Interviewer: The target is a thioredoxin-like fold domain-containing protein from Gammaproteobacteria: MAFITMVKKLGRDGQPCAKCRDVEARMRREGLFEQIDRVVVAQEGDLDSEGMRLAQIYQVERAPFFLVADSNGDVQIYTVYFKLLREVLRPAETKRSIPPGPLFNPSLVN

The starting antibody Fv is: VH: EVQLVESGAEVKKPGSSVKVSCMASGGTFSDSAFSWVRQAPGQGLEWMGGINLLYGRKNYAQKFQGRVTITADASTSTVYMELSSLRSEDTAVYYCARGRSDTQFVNGSNPMDVWGQGTTVTVSS VL: QSALTQPASLSGSPGQSITISCSGSSSNIGAYEFVSWYQQHPGKAPKLIIYDVSKRPSGVSDRLSGSKSGTTASLTISGLQAEDEADYYCSSYASKEGRVFGGGTKLTVL

Computed backbone of the complex, before any changes:
């Protein structure tokens, strides 16, 4: 059974980034958020926040991103929601090609 | 500044129910997770369940599934734990605890950094 | 009947270091990096002293440190002092049970 951590970026105003909100809203609408085990914050301006440390460790510049740990402790990083959906959340239902949706926005780069 | 205050001691008969309250002051109640942990006399700590108010999710330890209900009232900043079908083995101190905000387990199983004073529940005939 | 096994008691002299073990399984400590330790003085509520294996909450002495290896977690207290005399409980995330606790260790400082 996989253990799924979602890393969200919060701006200095304490609000989640726009992409973080969009991805979470889509997961909730589709009944998929219950598969998320843990949510960790990457606080803008705080490099010691756990989300920022995880981004540094795994060399991730985008939010939200997901850490998927298997029973052996091996961790896969997902920065693209469609790939997470296809490979983890709905592997049997999404094996066919699915076009990128509005939720698919790699905005952390910049 | 965050403080949890639990309701007073209770003496209950077997087969009845108890509802313990936990009023939170300080911090942001609706963004918090809470757990209930009990400790029978001379015994260790036992996790009963948790609620994550930010994500609207609950989890109960399998031992208590079907007997425990955790609820919250944001208007009074109060979390409740109700335990039904009480037995003498349910005699314990019942603690509420607030989970750390910097790590959010969606099911409410956050590490518990603020604790109430404990509520003694005695179940005897 | 604790899912995590701790020695029932340990003792040490002032100034010594001691280590309290917490043995779990591949379904809790072995699977996750989410071990916490709690200190409880007689008649008092527990206090969180370590979370996420090795992190200390603000205000907790750096004499206390945590680690894990495989399915065993450890709490080390260096420079033992009289106020360290207490009961110590480990806890771990365990998805089927939520959280599980060890049976506790009574630490005596002689």
């Amino acid at each position: 059974m996989a253990f799924i951590t979602m890393v969200k970026k919060l701006g200095r105003d304490g609000q989640p980034c726009a992409k973080c909100r969009d991805v979470e809203a889509r997961m909730r609408r589709e009944g998929l958020f219950e598969q998320i085990d843990r949510v960790v914050v990457a606080q803008e301006g705080d490099l010691d926040s756990e989300g920022m440390r995880l981004a540094q460790i795994y060399q991730v510049e985008r939010a939200p991103f997901f850490l998927v740990a298997d029973s052996n402790g091996d961790v896969q990083i997902y920065t693209v929601y469609f790939k997470l959906l296809r490979e983890v959340l709905r592997p049997a239902e999404t094996k066919r090609s699915i076009p990128p949706g509005p939720l698919f926005n790699p905005s952390l780069v910049n | 500044e965050v403080q949890l205050v639990e309701s007073g001691a209770e003496v209950k008969k077997p087969g009845s129910s108890v509802k313990v309250s936990c009023m939170a002051s300080g911090g942001t109640f609706s963004d918090s997770a809470f757990s209930w942990v009990r400790q029978a006399p001379g015994q260790g700590l036992e996790w009963m369940g948790g609620i994550n108010l930010l994500y609207g999710r609950k989890n109960y330890a399998q031992k208590f599934q079907g007997r425990v209900t955790i609820t919250a009232d944001a208007s009074t900043s109060t979390v409740y734990m109700e335990l039904s079908s009480l037995r003498s083995e349910d005699t314990a101190v019942y603690y509420c605890a607030r989970g750390r905000s910097d790590t959010q387990f969606v099911n409410g199983s956050n590490p518990m950094d603020v604790w109430g004073q404990g509520t003694t529940v005695t179940v005897s005939s | 009947q604790s899912a995590l096994t701790q020695p029932a008691s340990l003792s040490g002299s002032p100034g010594q270091s001691i280590t309290i073990s917490c043995s779990g399984s591949s379904s809790n400590i072995g699977a996750y990096e989410f071990v916490s330790w709690y200190q409880q003085h007689p008649g008092k509520a527990p206090k969180l002293i370590i979370y996420d294996v090795s992190k200390r909450p603000s205000g907790v002495s750096d004499r206390l440190s945590g680690s894990k290896s495989g399915t065993t977690a450890s709490l080390t207290i260096s420079g033992l002092q009289a106020e360290d005399e207490a009961d110590y409980y480990c806890s771990s995330y365990a998805s089927k049970e939520g959280r599980v606790f060890g049976g506790g260790t009574k630490l005596t400082v002689l």

How does it sit?

Designer: HC Q104 and HC V106, in CDR-H3, make backbone hydrogen bonds with target V39 and D37. HC F105 and LC Y32, LC F34 and LC Y93 surround target F3, while HC Y55 lies against target F33 and V39. Each chain is numbered sequentially, and residues without HC or LC are the target's. All structures and binding effects here are computed estimates, not measurements.

Interviewer: Tell me if HC D31N+Y55L+V106L compromises binding.

Designer: It doesn't; predicted binding is far stronger, so this becomes the parent. HC L55 gives up F33 but keeps V39, and its backbone hydrogen-bonds to R28. The longer HC L106 adds R38 to its contacts with F33, I36 and D37, while HC N31 makes no steady contact. Better hydrophobic fit may help, though no mutation is isolated.

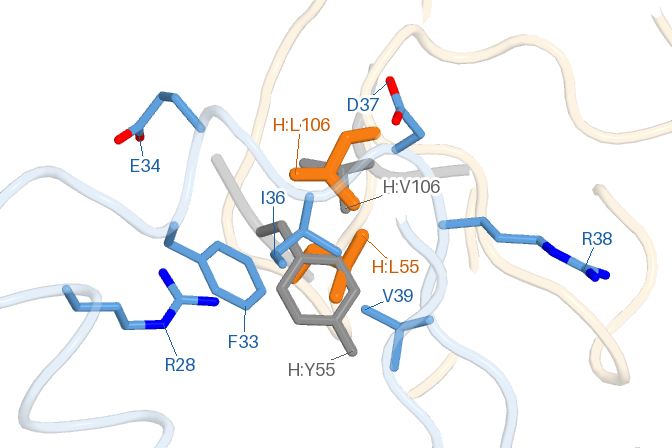
HC V106L and HC Y55L near R28, F33, R38 and V39, with old side chains gray, new ones orange and target residues blue. Only one of the repeated predictions is pictured each time, with dashes for its possible hydrogen bonds; the description keeps to bonds found in a majority of the models.

Interviewer: Could HC L106V+N110D with LC S95L weaken the interaction?

Designer: Yes, it likely weakens it greatly. HC V106 keeps the backbone bond to D37 but loses F33 and R38, suggesting that leucine's reach matters. HC D110 stays off the target, and LC L95 gains a contact with M1.

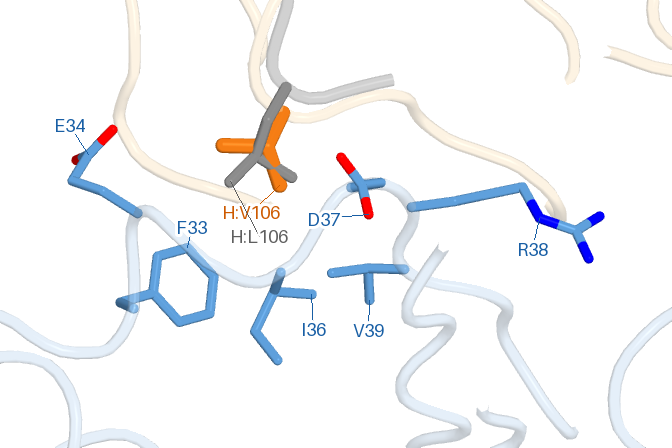
HC L106V beside F33, I36, D37 and R38.

Interviewer: Is HC L55P+R57Y+L106R a favourable change?

Designer: No, it is predicted to be very unfavourable, and the pose shifts. HC P55 trades R28 and V39 for F33. HC Y57 also settles on F33, giving up arginine's salt bridge to E34. HC R106 turns from F33 and R38 toward E34, perhaps because a charge suits the hydrophobic patch poorly.

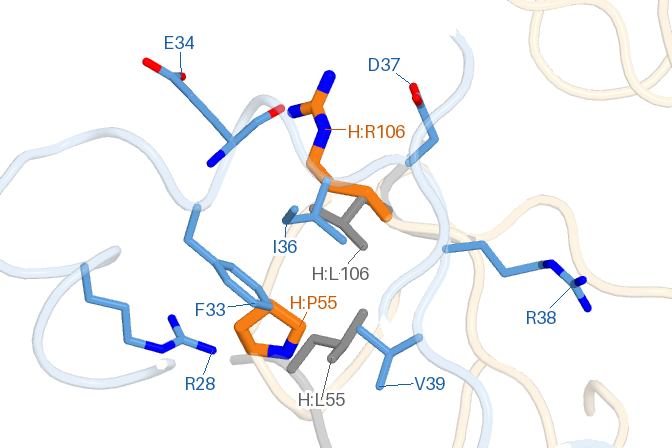
HC L106R and HC L55P near R28, F33, E34 and V39.

Interviewer: Does HC R57F with LC F34R+Y93Q compromise binding relative to the parent?

Designer: Yes, severely in the prediction, which finds no reliable pose. The mutations remove the salt bridge to E34 and two rings that touch F3. LC R34 would also put a positive charge near R38, a plausible further cost.

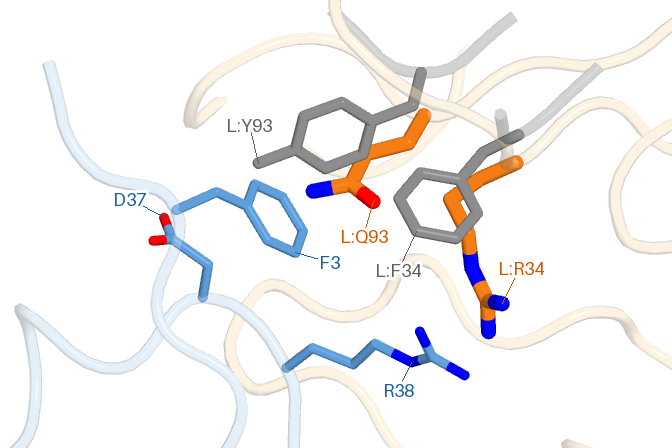
LC F34R and LC Y93Q near F3 and R38.

Interviewer: Tell me if HC F105L with LC Y32F+F34Y compromises binding.

Designer: Yes, modelled binding is much worse, and the placement is uncertain. In the parent all three touch F3, and HC F105 and LC F34 also meet R38. Losing a ring and relocating a hydroxyl look mild, but this cluster may need an exact fit.

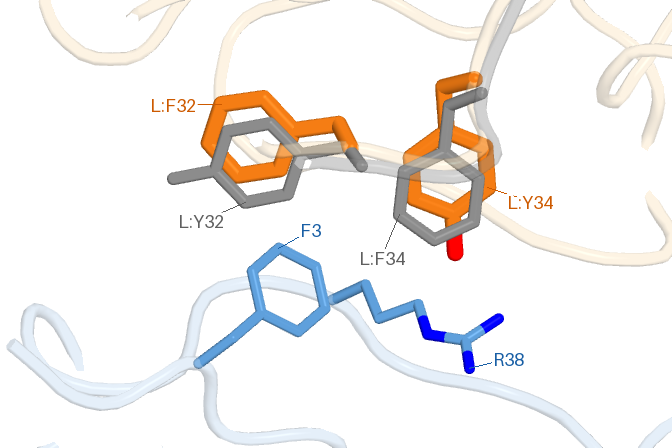
LC F34Y and LC Y32F near F3 and R38, with the variant laid onto the parent's pose.

Interviewer: Could HC N52S with LC E33P+E97K weaken the interaction?

Designer: Unlikely; it should strengthen it, and it becomes the parent. None of these positions steadily touches the target before or after, so their contacts don't explain the gain. Elsewhere, HC D102 picks up a hydrogen bond to the E50 backbone, despite nearing that residue's like charge.

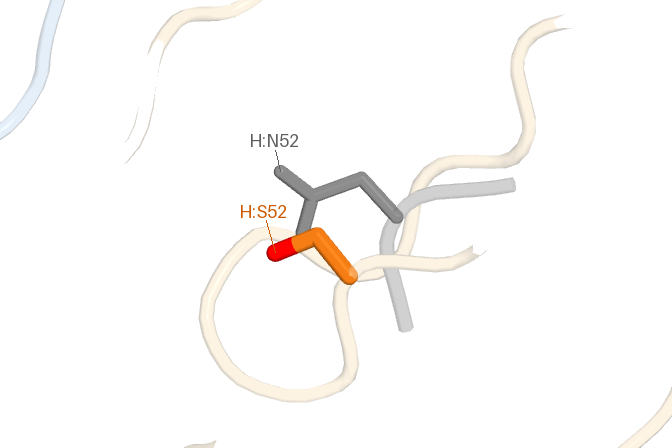
HC N52S, with no target residue close enough to draw.

Interviewer: Would HC D102I with LC Y93W be favourable?

Designer: No, the prediction is far worse, with no dependable pose. In the parent, HC D102 hydrogen-bonds to the backbones of V41 and E50, and isoleucine has no polar side chain to offer there. Tryptophan may also be too bulky where LC Y93 meets F3.

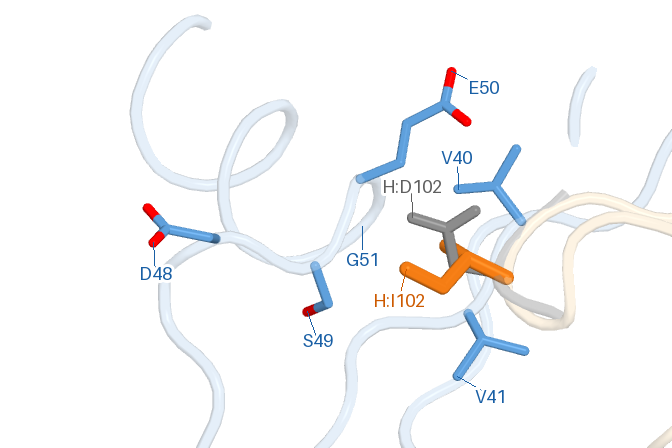
HC D102I near V41, S49 and E50.

Interviewer: Does HC L54F+P111E compromise binding relative to the parent?

Designer: No, it's a predicted improvement and is carried forward. HC L54 only grazes L10, V39 and V41, whereas HC F54 rests against all three and K8. The larger ring plausibly covers this hydrophobic strand surface better. HC position 111 makes no steady contact either way, but an indirect contribution remains possible.

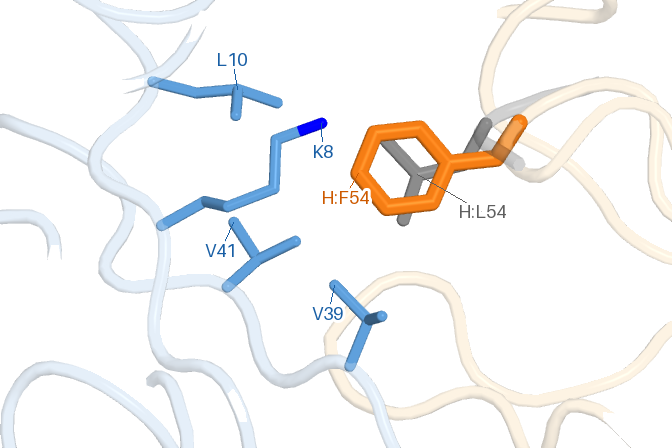
HC L54F beside K8, L10, V39 and V41.

Interviewer: Tell me if HC N31S+S109L with LC G98R compromises binding.

Designer: Yes, predicted binding falls sharply, and no trustworthy pose emerges. In this parent HC N31 hydrogen-bonds to the G14 backbone, which serine may be too short to reach. The other two positions have no steady contact to lose, though bulkier residues could disturb their loops.

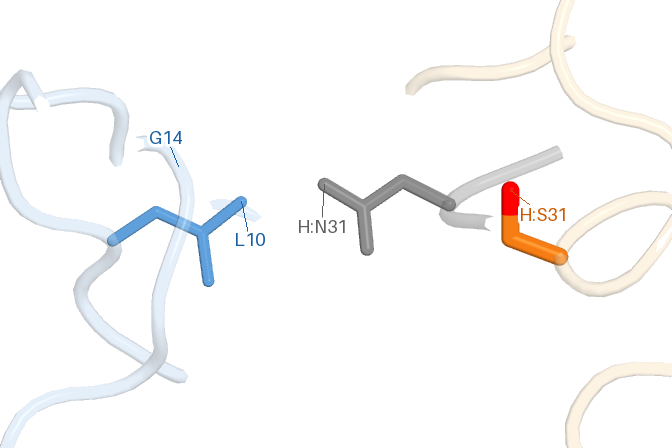
HC N31S near L10 and G14.

Interviewer: Could HC R57A with LC Y93A weaken the interaction?

Designer: Yes, it likely weakens it a great deal. Neither alanine holds a contact. HC R57 only brushes E34 by now, so losing the LC Y93 ring from F3 seems the likelier cause. HC N31 also loses G14, HC F54 loses V39, and HC L106 stops packing against D37.

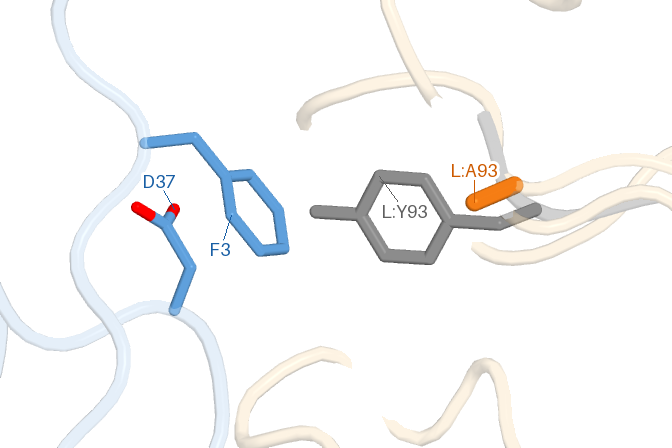
LC Y93A near F3 and D37.

Interviewer: Is HC L55G+S101N favourable?

Designer: No, it is expected to be unfavourable. HC G55 loses both R28 and V39, while HC N101 skims V41 as serine does. HC F54 moves off V41 toward E24 and F33, so leucine may help keep the neighbouring ring in place.

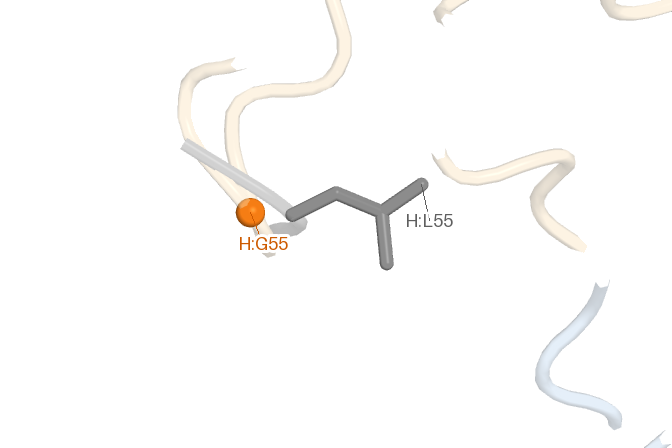
HC L55G, with the parent laid onto the new pose and no target residue close enough to draw.

Interviewer: Does HC F54L+R57D+F105L compromise binding relative to the parent?

Designer: Yes, heavily according to the prediction, which cannot place it with confidence. One ring is gone from the L10 patch and another from F3 and R38. HC D57 might also repel E34.

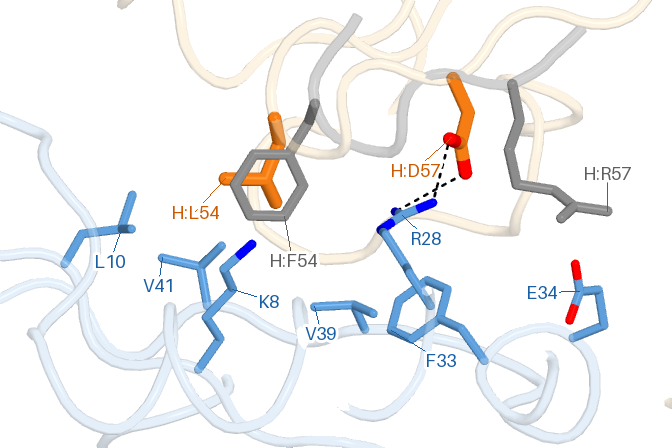
HC F54L and HC R57D near L10, E34, V39 and V41.

Interviewer: Tell me if HC F54Y with LC Y93M compromises binding.

Designer: Yes, computed binding is far poorer. HC Y54 gains hydrogen bonds to K8 and E24 but leaves L10 and V41, as though its hydroxyl draws the ring off the hydrophobic patch. LC M93 still touches F3, though without an aromatic face. Either could be responsible.

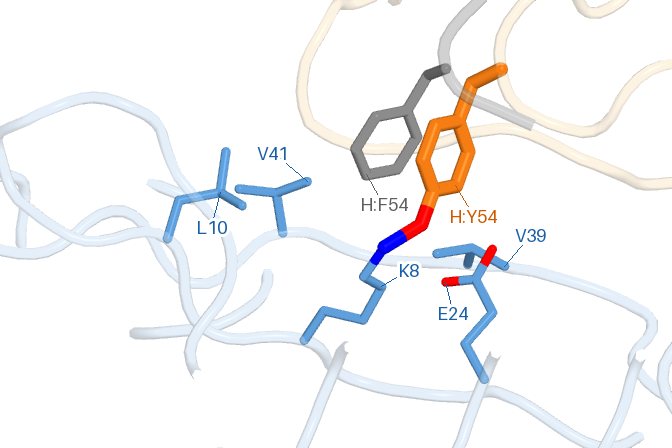
HC F54Y near K8, L10, E24 and V41.

Interviewer: Could HC D102T+L106V with LC Y93P weaken the interaction?

Designer: Yes, it likely weakens it markedly. HC T102 keeps the backbone bond to V41 but loses S49 and E50, and HC V106 again falls short of R38. LC P93 loses F3, as does HC F105, suggesting that these rings support one another.

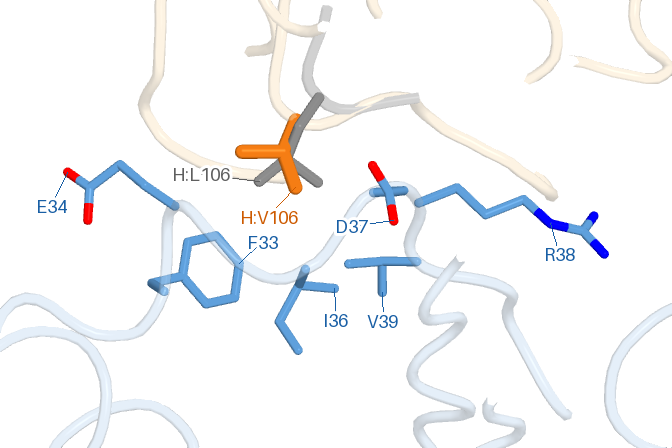
HC L106V beside F33, I36, D37 and R38.

Interviewer: Which design comes out best?

Designer: The one from step 8, carrying HC D31N+N52S+L54F+Y55L+V106L+P111E and LC E33P+E97K. It is predicted to bind far better than the start, with a confidently modelled interface: VH: EVQLVESGAEVKKPGSSVKVSCMASGGTFSNSAFSWVRQAPGQGLEWMGGISLFLGRKNYAQKFQGRVTITADASTSTVYMELSSLRSEDTAVYYCARGRSDTQFLNGSNEMDVWGQGTTVTVSS VL: QSALTQPASLSGSPGQSITISCSGSSSNIGAYPFVSWYQQHPGKAPKLIIYDVSKRPSGVSDRLSGSKSGTTASLTISGLQAEDEADYYCSSYASKKGRVFGGGTKLTVL

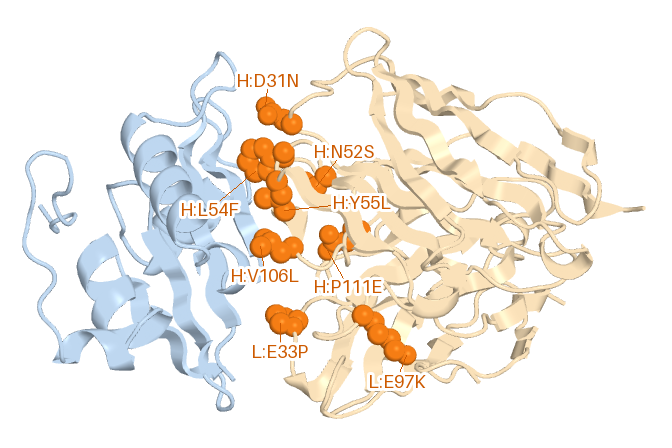
The final complex, with the target pale blue, the binder pale orange and side chains that differ from the start as orange spheres.

Interviewer: What does this target want from a binder?

Designer: The predictions favour a CDR-H3 that pairs backbones with D37, V39 and V41, flanked by well-fitted hydrophobic side chains. That means HC L106 against F33, I36 and R38, HC F54 over L10, V39 and V41, and HC L55 on V39. Around F3 they favour the aromatic set of HC F105, LC Y32, LC F34 and LC Y93. At the edges, HC N31 bonds to G14, HC D102 reaches the E50 backbone, and HC R100 and LC K55 form salt bridges with E50.

They disfavour altering the rings around F3, shortening or charging HC L106, adding a hydroxyl to HC F54, putting glycine or proline at HC position 55, and replacing HC D102. Since every step combines mutations, each single-position preference remains an inference.